Client: The target is coiled-coil-helix-coiled-coil-helix domain-containing protein 7 from Hymenoptera, and the starting design is a 65-residue minibinder.

Target sequence: MSSPLEMSTADEQIERQKKRNDTTRKRSTKLDSEENNPCLKEHHLSLKCLNENNADHDACTLYFMNYKNCKDFWYQVTRERRKNGIKPYLPPPADRLKIKGEYLKANSPK

Starting design: MKNLSPEKRKKIKQIIIIYSVKLYFMGQDYGLLALVQDKEEVFKDYLISVKNIIEEFIEKVEKVL

Folding the sequences together gives this model.
């Protein structure tokens, strides 16, 4: 007999009470994950630079450009996949390196 | 802010700039997400994110005051 203690209503209510007691803590959002944010690292690096440089944005220009370029790229990929009916419109994390390579070859900047 | 010391006023300005940039970035990121997920669910999630950022901002300012 495995342990049905584990499914008791009391255990569920204790877990709900713990979540309510954490109401002062920041709630998790969709953009906290790589699944929903292909530029999560670039976003964090840009803000880290800004914090470390006392809000001096001129010191962080390369980080902001890298973040902007990342977003512009994935906007383009997503819009093209949506236009062509290729789901998922935002490629999952496991496919992103491959797809980025394919797009860079197809758009070989001169 | 007439009654703040120059050092506290400077720190608060820095916090305002940082959090203004954070909100701007977040809005753009949610714009991308709205292309691929249900727009009403994305908007609700965005509003939670705004609340979280405002609470963080208030905490940062309180530590300076």
């Amino acid at each position: 007999m495995s342990s049905p203690l584990e499914m008791s209503t009391a255990d569920e209510q204790i877990e709900r009470q713990k979540k309510r007691n954490d109401t002062t803590r920041k709630r998790s959002t969709k953009l906290d994950s790589e699944e929903n944010n292909p530029c999560l690292k670039e976003h964090h690096l840009s803000l880290k630079c800004l914090n470390e440089n006392n809000a001096d944005h001129d010191a962080c220009t390369l980080y902001f450009m890298n973040y902007k370029n990342c977003k512009d790229f994935w906007y383009q990929v997503t819009r093209e996949r949506r236009k062509n009916g290729i789901k998922p419109y935002l490629p999952p994390p496991a496919d992103r390196l491959k797809i980025k390579g394919e797009y860079l070859k197809a758009n070989s900047p001169k | 802010m007439k009654n703040l010391s120059p050092e506290k006023r400077k720190k608060i300005k820095q916090i305002i700039i940082i959090y203004s940039v954070k909100l701007y970035f977040m809005g753009q990121d949610y714009g991308l997400l709205a292309l691929v997920q249900d727009k009403e669910e994305v908007f609700k999630d965005y509003l939670i994110s705004v609340k979280n950022i405002i609470e963080e901002f208030i905490e940062k300012v309180e530590k300076v005051l």

How does it sit?

Consultant: Every structure and every change in binding here comes from computation, with nothing measured. The binder's first helix runs from Gln14, beside target Asn54 and Ala55, through Phe25, against target Phe64 and Tyr67, to Leu32, among target Pro38, Trp74, Tyr75 and Thr78. Its second helix lies along target Lys26, Arg27, Thr29 and Lys30. Each trial makes substitutions in the baseline, the best binder so far.

Client: Asn52 touches target Lys26 and hydrogen-bonds to the backbone of target Arg27. Evaluate Asn52Trp: is it predicted to be better, worse or equivalent?

Consultant: About equivalent, so the baseline stays. Tryptophan rests against target Arg25 and Arg27, and that packing may offset the lost hydrogen bond.

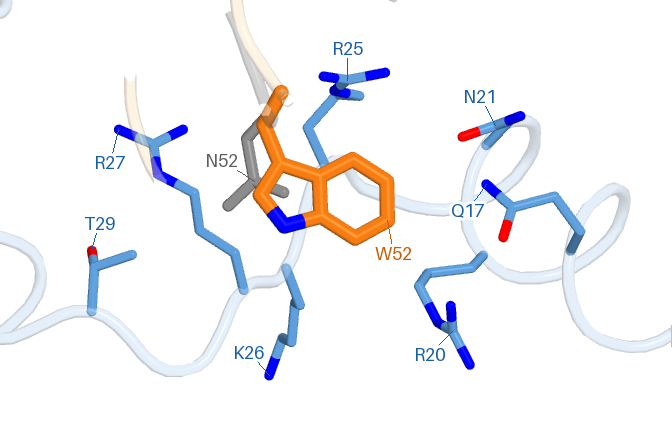
Asn52Trp near target Arg25, Lys26 and Arg27, with the old side chain gray, the new one orange and target residues blue. Here and below, any dashes link polar atoms that lie close in one sampled model; a bond that most other predictions lack is treated as absent in the text.

Client: Ile18 packs against target Leu50, Asn51 and Ala55, while Asp29 touches target Leu31 and hydrogen-bonds to target Tyr67. Would you estimate that Ile18Pro/Asp29Ile strengthens, weakens or preserves binding?

Consultant: Weakens it greatly, by this estimate, and no reliable bound arrangement emerges. Proline probably disrupts the first helix, and isoleucine cannot make aspartate's hydrogen bond. Either could be responsible.

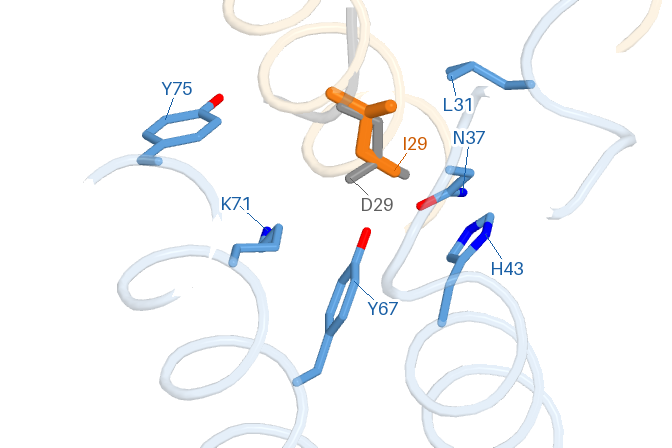
Asp29Ile, with the variant laid onto the earlier design's pose, near target Leu31, Tyr67 and Lys71.

Client: Gly31 has no consistent contact with the target. True or false: Gly31Ala is predicted to favor binding.

Consultant: False; predicted binding is essentially unaffected. Alanine makes no consistent contact either, and there seems to be room for its methyl group.

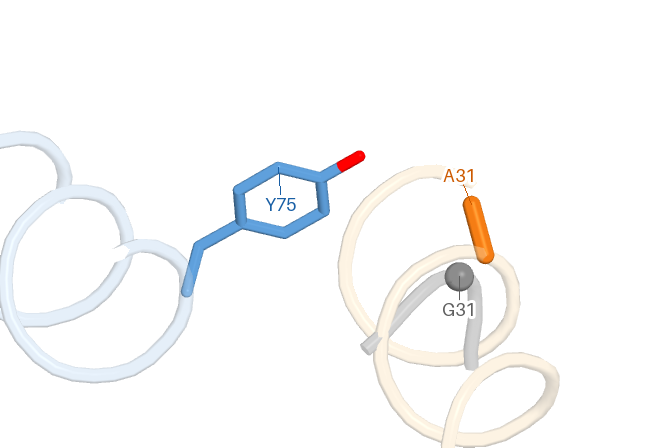
Gly31Ala near target Tyr75.

Client: Leu32 sits among target Pro38, Trp74, Tyr75 and Thr78. Leu35 touches target Thr78, and its backbone hydrogen-bonds to target Arg82. Does Leu32Pro/Leu35Pro make the modelled binder less effective?

Consultant: Yes, far less effective, with no dependable placement on the target. Proline lacks the amide hydrogen a helix needs, so the pair probably distorts this segment as well as removing two greasy contacts.

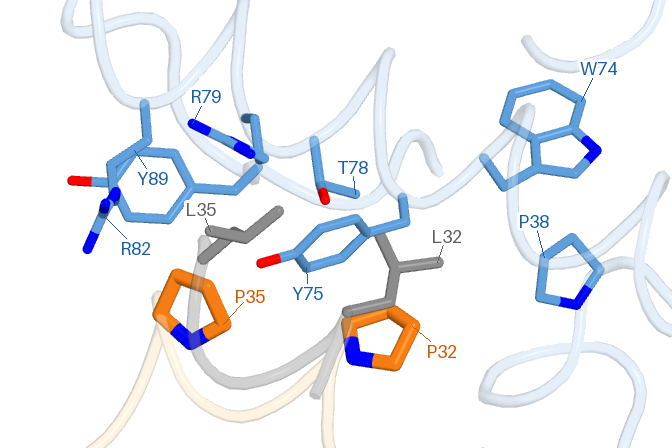
Leu32Pro/Leu35Pro near target Trp74, Tyr75, Thr78 and Arg82.

Client: Glu41 grazes target Lys30, and Asn52 contacts target Lys26 and Arg27. How does Glu41Asp/Asn52His compare in predicted binding?

Consultant: About equivalent. Aspartate still grazes target Lys30, histidine only brushes target Arg27 and Thr29, and binder Glu56 loses its salt bridge to target Lys26. As with tryptophan, this suggests the hydrogen bond at position 52 is dispensable.

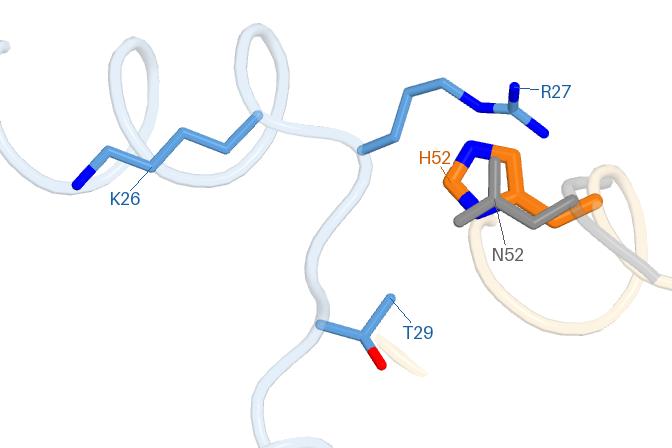
Asn52His beside target Lys26, Arg27 and Thr29.

Client: Ile18 lies against target Leu50, Asn51 and Ala55, and Leu32 in the pocket by target Trp74. What is your estimate for Ile18Leu/Leu32Gln?

Consultant: It weakens binding, by this estimate. Leu18 keeps only target Leu50. Gln32 hydrogen-bonds to the backbone of target Lys71 and touches target Tyr75, but leaves the rest of the pocket. Reduced packing at either position could explain the decline.

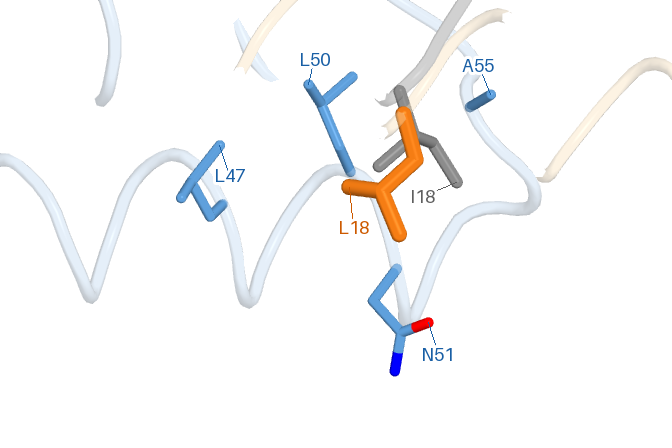
Ile18Leu near target Leu47, Leu50, Asn51 and Ala55.

Client: Gln37, in the loop, hydrogen-bonds to target Lys30 and Asn36. Ile48 rests on target Arg27 and Thr29. True or false: Gln37Glu/Ile48Val should favor binding.

Consultant: False; it is predicted to disfavor binding. Valine keeps both contacts, whereas glutamate loses both hydrogen bonds and hardly reaches target Lys30. Glutamine's amide can donate as well as accept hydrogen bonds, so its loss is the likelier cause, though that is not tested alone.

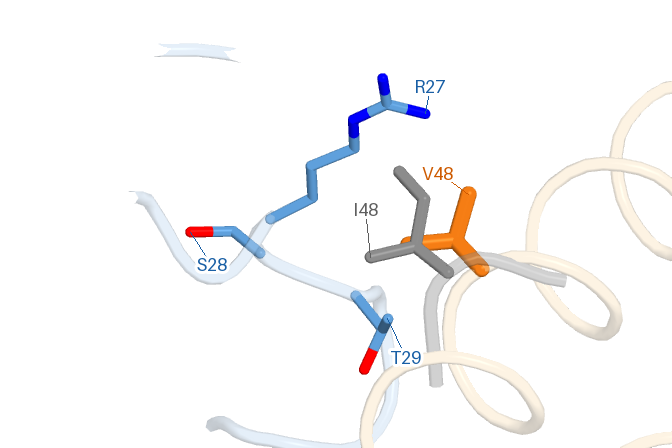
Ile48Val beside target Arg27, Ser28 and Thr29.

Client: Phe25 packs against target His43, Ser46, Leu47, Phe64 and Tyr67, while Lys63 has no regular target contact. Is Phe25Tyr/Lys63Glu expected to make the binder less effective?

Consultant: No, more effective in the prediction, and this becomes the baseline. Tyrosine keeps target Phe64 and Tyr67, and Glu63 stays off the interface. Binder Val21 gains target Phe64, and binder Asp29 forms a salt bridge with target Lys71. The helix may seat better, but neither substitution can take sole credit.

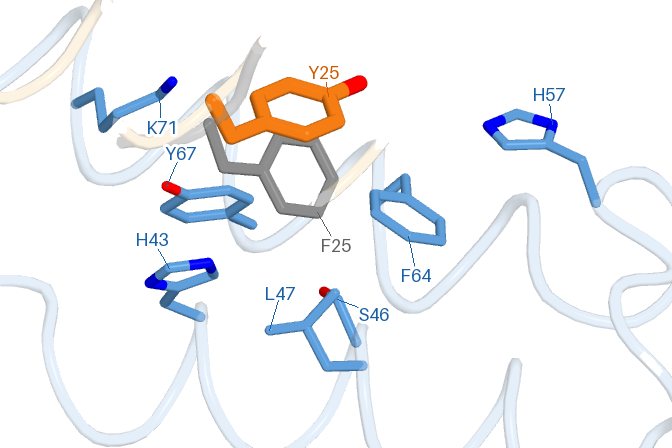
Phe25Tyr among target His43, Ser46, Leu47, Phe64 and Tyr67.

Client: Gln28 hydrogen-bonds to target Lys71. Evaluate Gln28Glu: better, worse or equivalent in the model?

Consultant: A worse binder in the model, although glutamate forms a salt bridge with that lysine. Binder Asp29 already pairs with it, so a second acid may add little while repelling its neighbor. Binder Val21 also loses target Phe64.

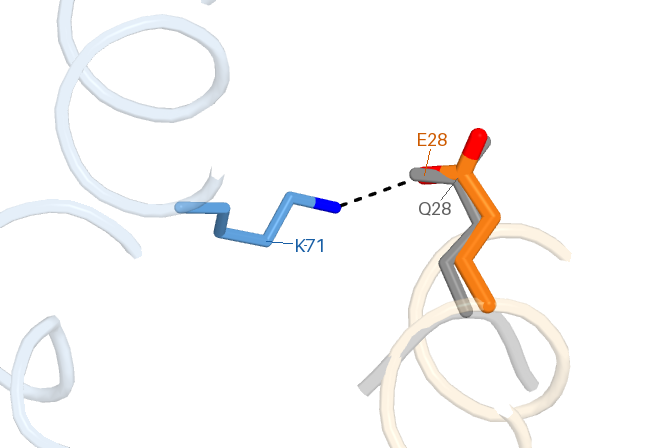
Gln28Glu beside target Lys71.

Client: Met26 only brushes target Leu31, and Ile48 now rests on target Thr29. Does Met26Ala/Ile48Gln strengthen, weaken or preserve binding, by your estimate?

Consultant: Strengthens it, by this estimate, and both substitutions join the baseline. Ala26 has no lasting contact, while Gln48 reaches target Arg27 as well as Thr29. Binder Tyr25 gives up target Phe64 but gains His43, Leu47 and a hydrogen bond to Ser46. Glutamine may suit its polar neighbors, or alanine may let the helix settle; the two effects are not separated.

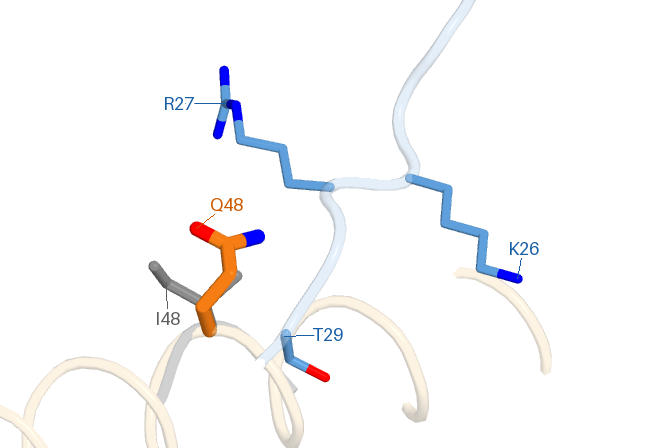
Ile48Gln near target Lys26, Arg27 and Thr29.

Client: Tyr24 makes no sustained contact with the target. True or false: Tyr24Lys would favor binding in the prediction.

Consultant: True, so the baseline takes it on. Lysine makes no sustained contact either, leaving no direct explanation. The effect may be indirect: binder Val21 gains target Leu47 and the backbone of binder Tyr25 hydrogen-bonds to target Tyr67, although binder Gln28 loses its bond to target Lys71.

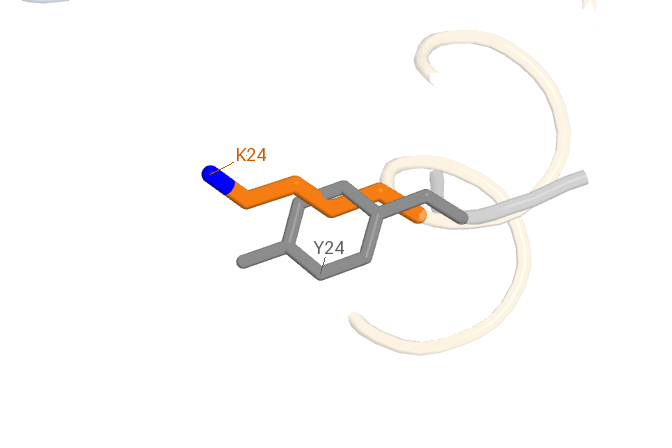
Tyr24Lys, with no target residue close enough to be drawn.

Client: Leu35 now packs against target Tyr75, Thr78 and Arg79. Asp45 touches target Thr29 and Lys30, hydrogen-bonding to the latter's backbone. Does Leu35Ser/Asp45Gln reduce the binder's predicted effectiveness?

Consultant: Yes, it is predicted to be less effective. Ser35 keeps the backbone bond to target Arg82 but none of the packing. Gln45 keeps target Lys30 but loses Thr29. Serine is probably too small and polar here, though removing an acid beside a lysine may also count.

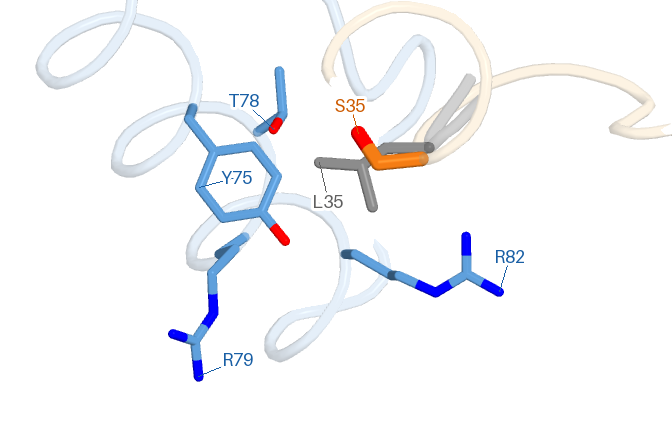
Leu35Ser near target Tyr75, Thr78, Arg79 and Arg82.

Client: Gly31 now skims target Tyr75, and Ile54 has no regular target contact. Evaluate the predicted binding of Gly31Ala/Ile54Leu.

Consultant: About equivalent, so neither is kept. Alanine also just skims target Tyr75, and leucine stays off the interface, presumably leaving little to change.

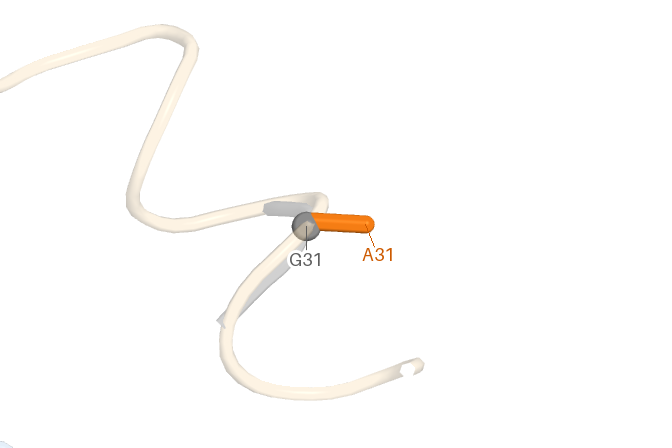
Gly31Ala, shown with no target residue within drawing range.

Client: Ser20 makes no consistent target contact, and Leu32 packs against target Pro38, Trp74, Tyr75 and Thr78. What is your best estimate for Ser20Gly/Leu32Asp?

Consultant: It weakens binding greatly, by this estimate. Asp32 forms a salt bridge with target Lys71 but gives up all of leucine's packing, probably because a charge is poorly suited to that largely nonpolar pocket. Gly20 makes no contact, but could loosen the helix.

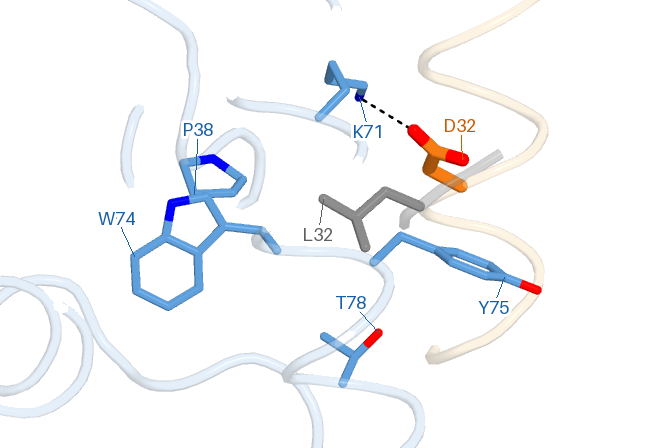
Leu32Asp near target Pro38, Lys71, Trp74, Tyr75 and Thr78.

Client: Gly27 has no lasting target contact, and Gly31 skims target Tyr75. True or false: Gly27Ser/Gly31Ala is expected to favor binding.

Consultant: False; expected binding is about the same. Serine gains no contact and alanine still only skims target Tyr75, so both positions seem to tolerate small side chains without benefit.

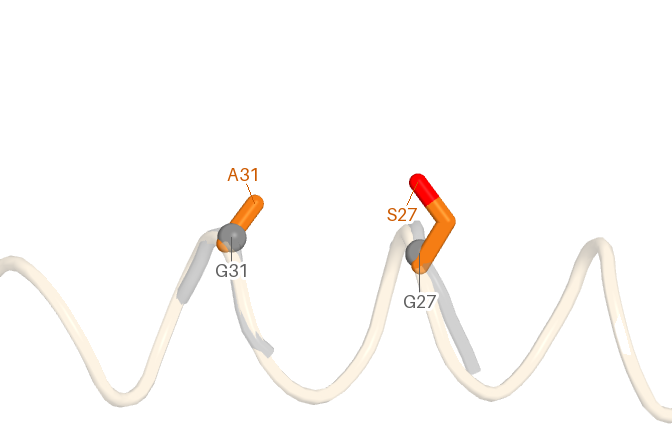
Gly27Ser/Gly31Ala, with no target residue near enough to appear.

Client: Lys10 has no regular target contact, and Leu32 occupies its pocket by target Trp74. Does Lys10Glu/Leu32Asp render the modelled binder less effective?

Consultant: Yes, far less effective in the model. Glu10 stays off the interface, and Asp32 again trades the pocket for target Lys71. A similar loss with a different companion substitution points strongly to position 32.

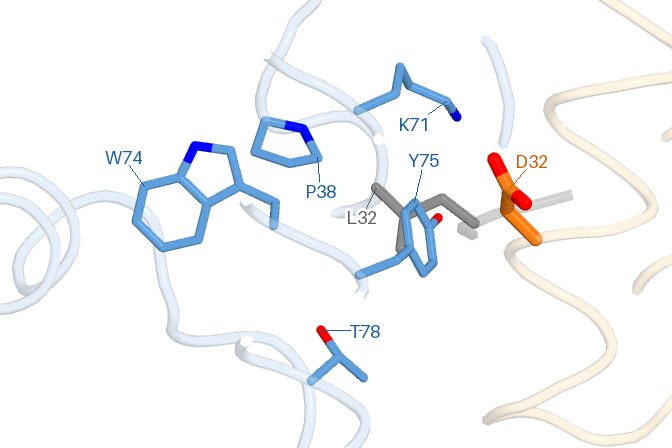
Leu32Asp beside target Lys71, Trp74 and Tyr75.

Client: Leu35 lies against target Tyr75, Thr78 and Arg79, and Glu55 makes no consistent target contact. Evaluate Leu35Phe/Glu55Gln: predicted better, worse or equivalent?

Consultant: A far worse binder, as predicted here. Phenylalanine keeps leucine's contacts and adds packing against target Arg82, and Gln55 stays off the interface, so their own contacts do not explain it. The ring may displace the helix, since binder Tyr25 and Gln28 lose contacts with target Tyr67, but Glu55Gln cannot be excluded.

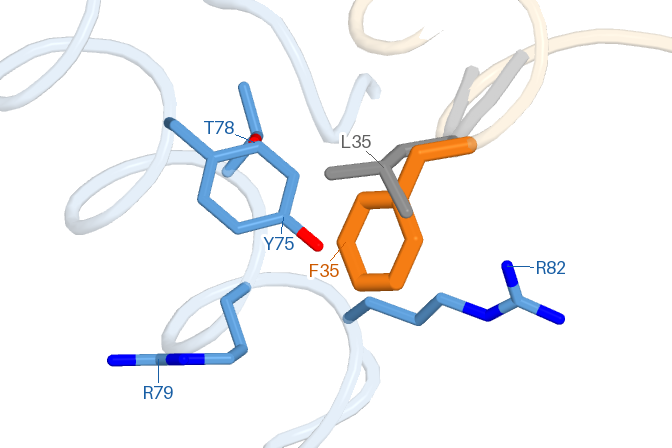
Leu35Phe near target Tyr75, Thr78, Arg79 and Arg82.

Client: Which design comes out best overall?

Consultant: The one carrying Tyr24Lys/Phe25Tyr/Met26Ala/Ile48Gln/Lys63Glu. It is predicted to bind far better than the start, with a confidently modelled interface.

Final design: MKNLSPEKRKKIKQIIIIYSVKLKYAGQDYGLLALVQDKEEVFKDYLQSVKNIIEEFIEKVEEVL

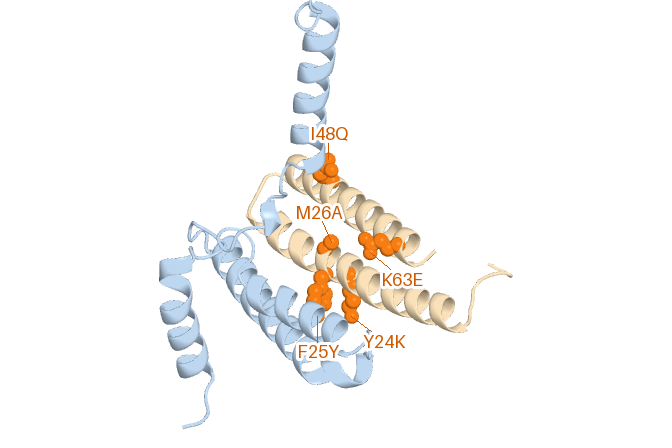
The whole final complex, with the target pale blue, the binder pale orange and side chains that differ from the start as orange spheres.

Client: What does this target want from a binder?

Consultant: The predictions favor an unbroken first helix presenting nonpolar side chains: Ile17, Ile18 and Val21 along target Leu47, Leu50 and Ala55, Leu32 in the pocket by target Trp74, and Leu35 against target Tyr75, Thr78 and Arg79. Between them, they favor an aromatic residue at 25, where tyrosine can hydrogen-bond to target Ser46, neutral Gln28, and Asp29 bonding to target His43, Tyr67 and Lys71. Polar Gln37 and Asp45 hold target Lys30.

Off the interface, lysine is favored over tyrosine at 24, while positions 27, 31 and 52 tolerate the replacements tried. The predictions argue against prolines in the first helix, polar or charged residues at 32, acids at 28 or 37, and much smaller or bulkier side chains at 35, although most of that evidence comes from paired substitutions.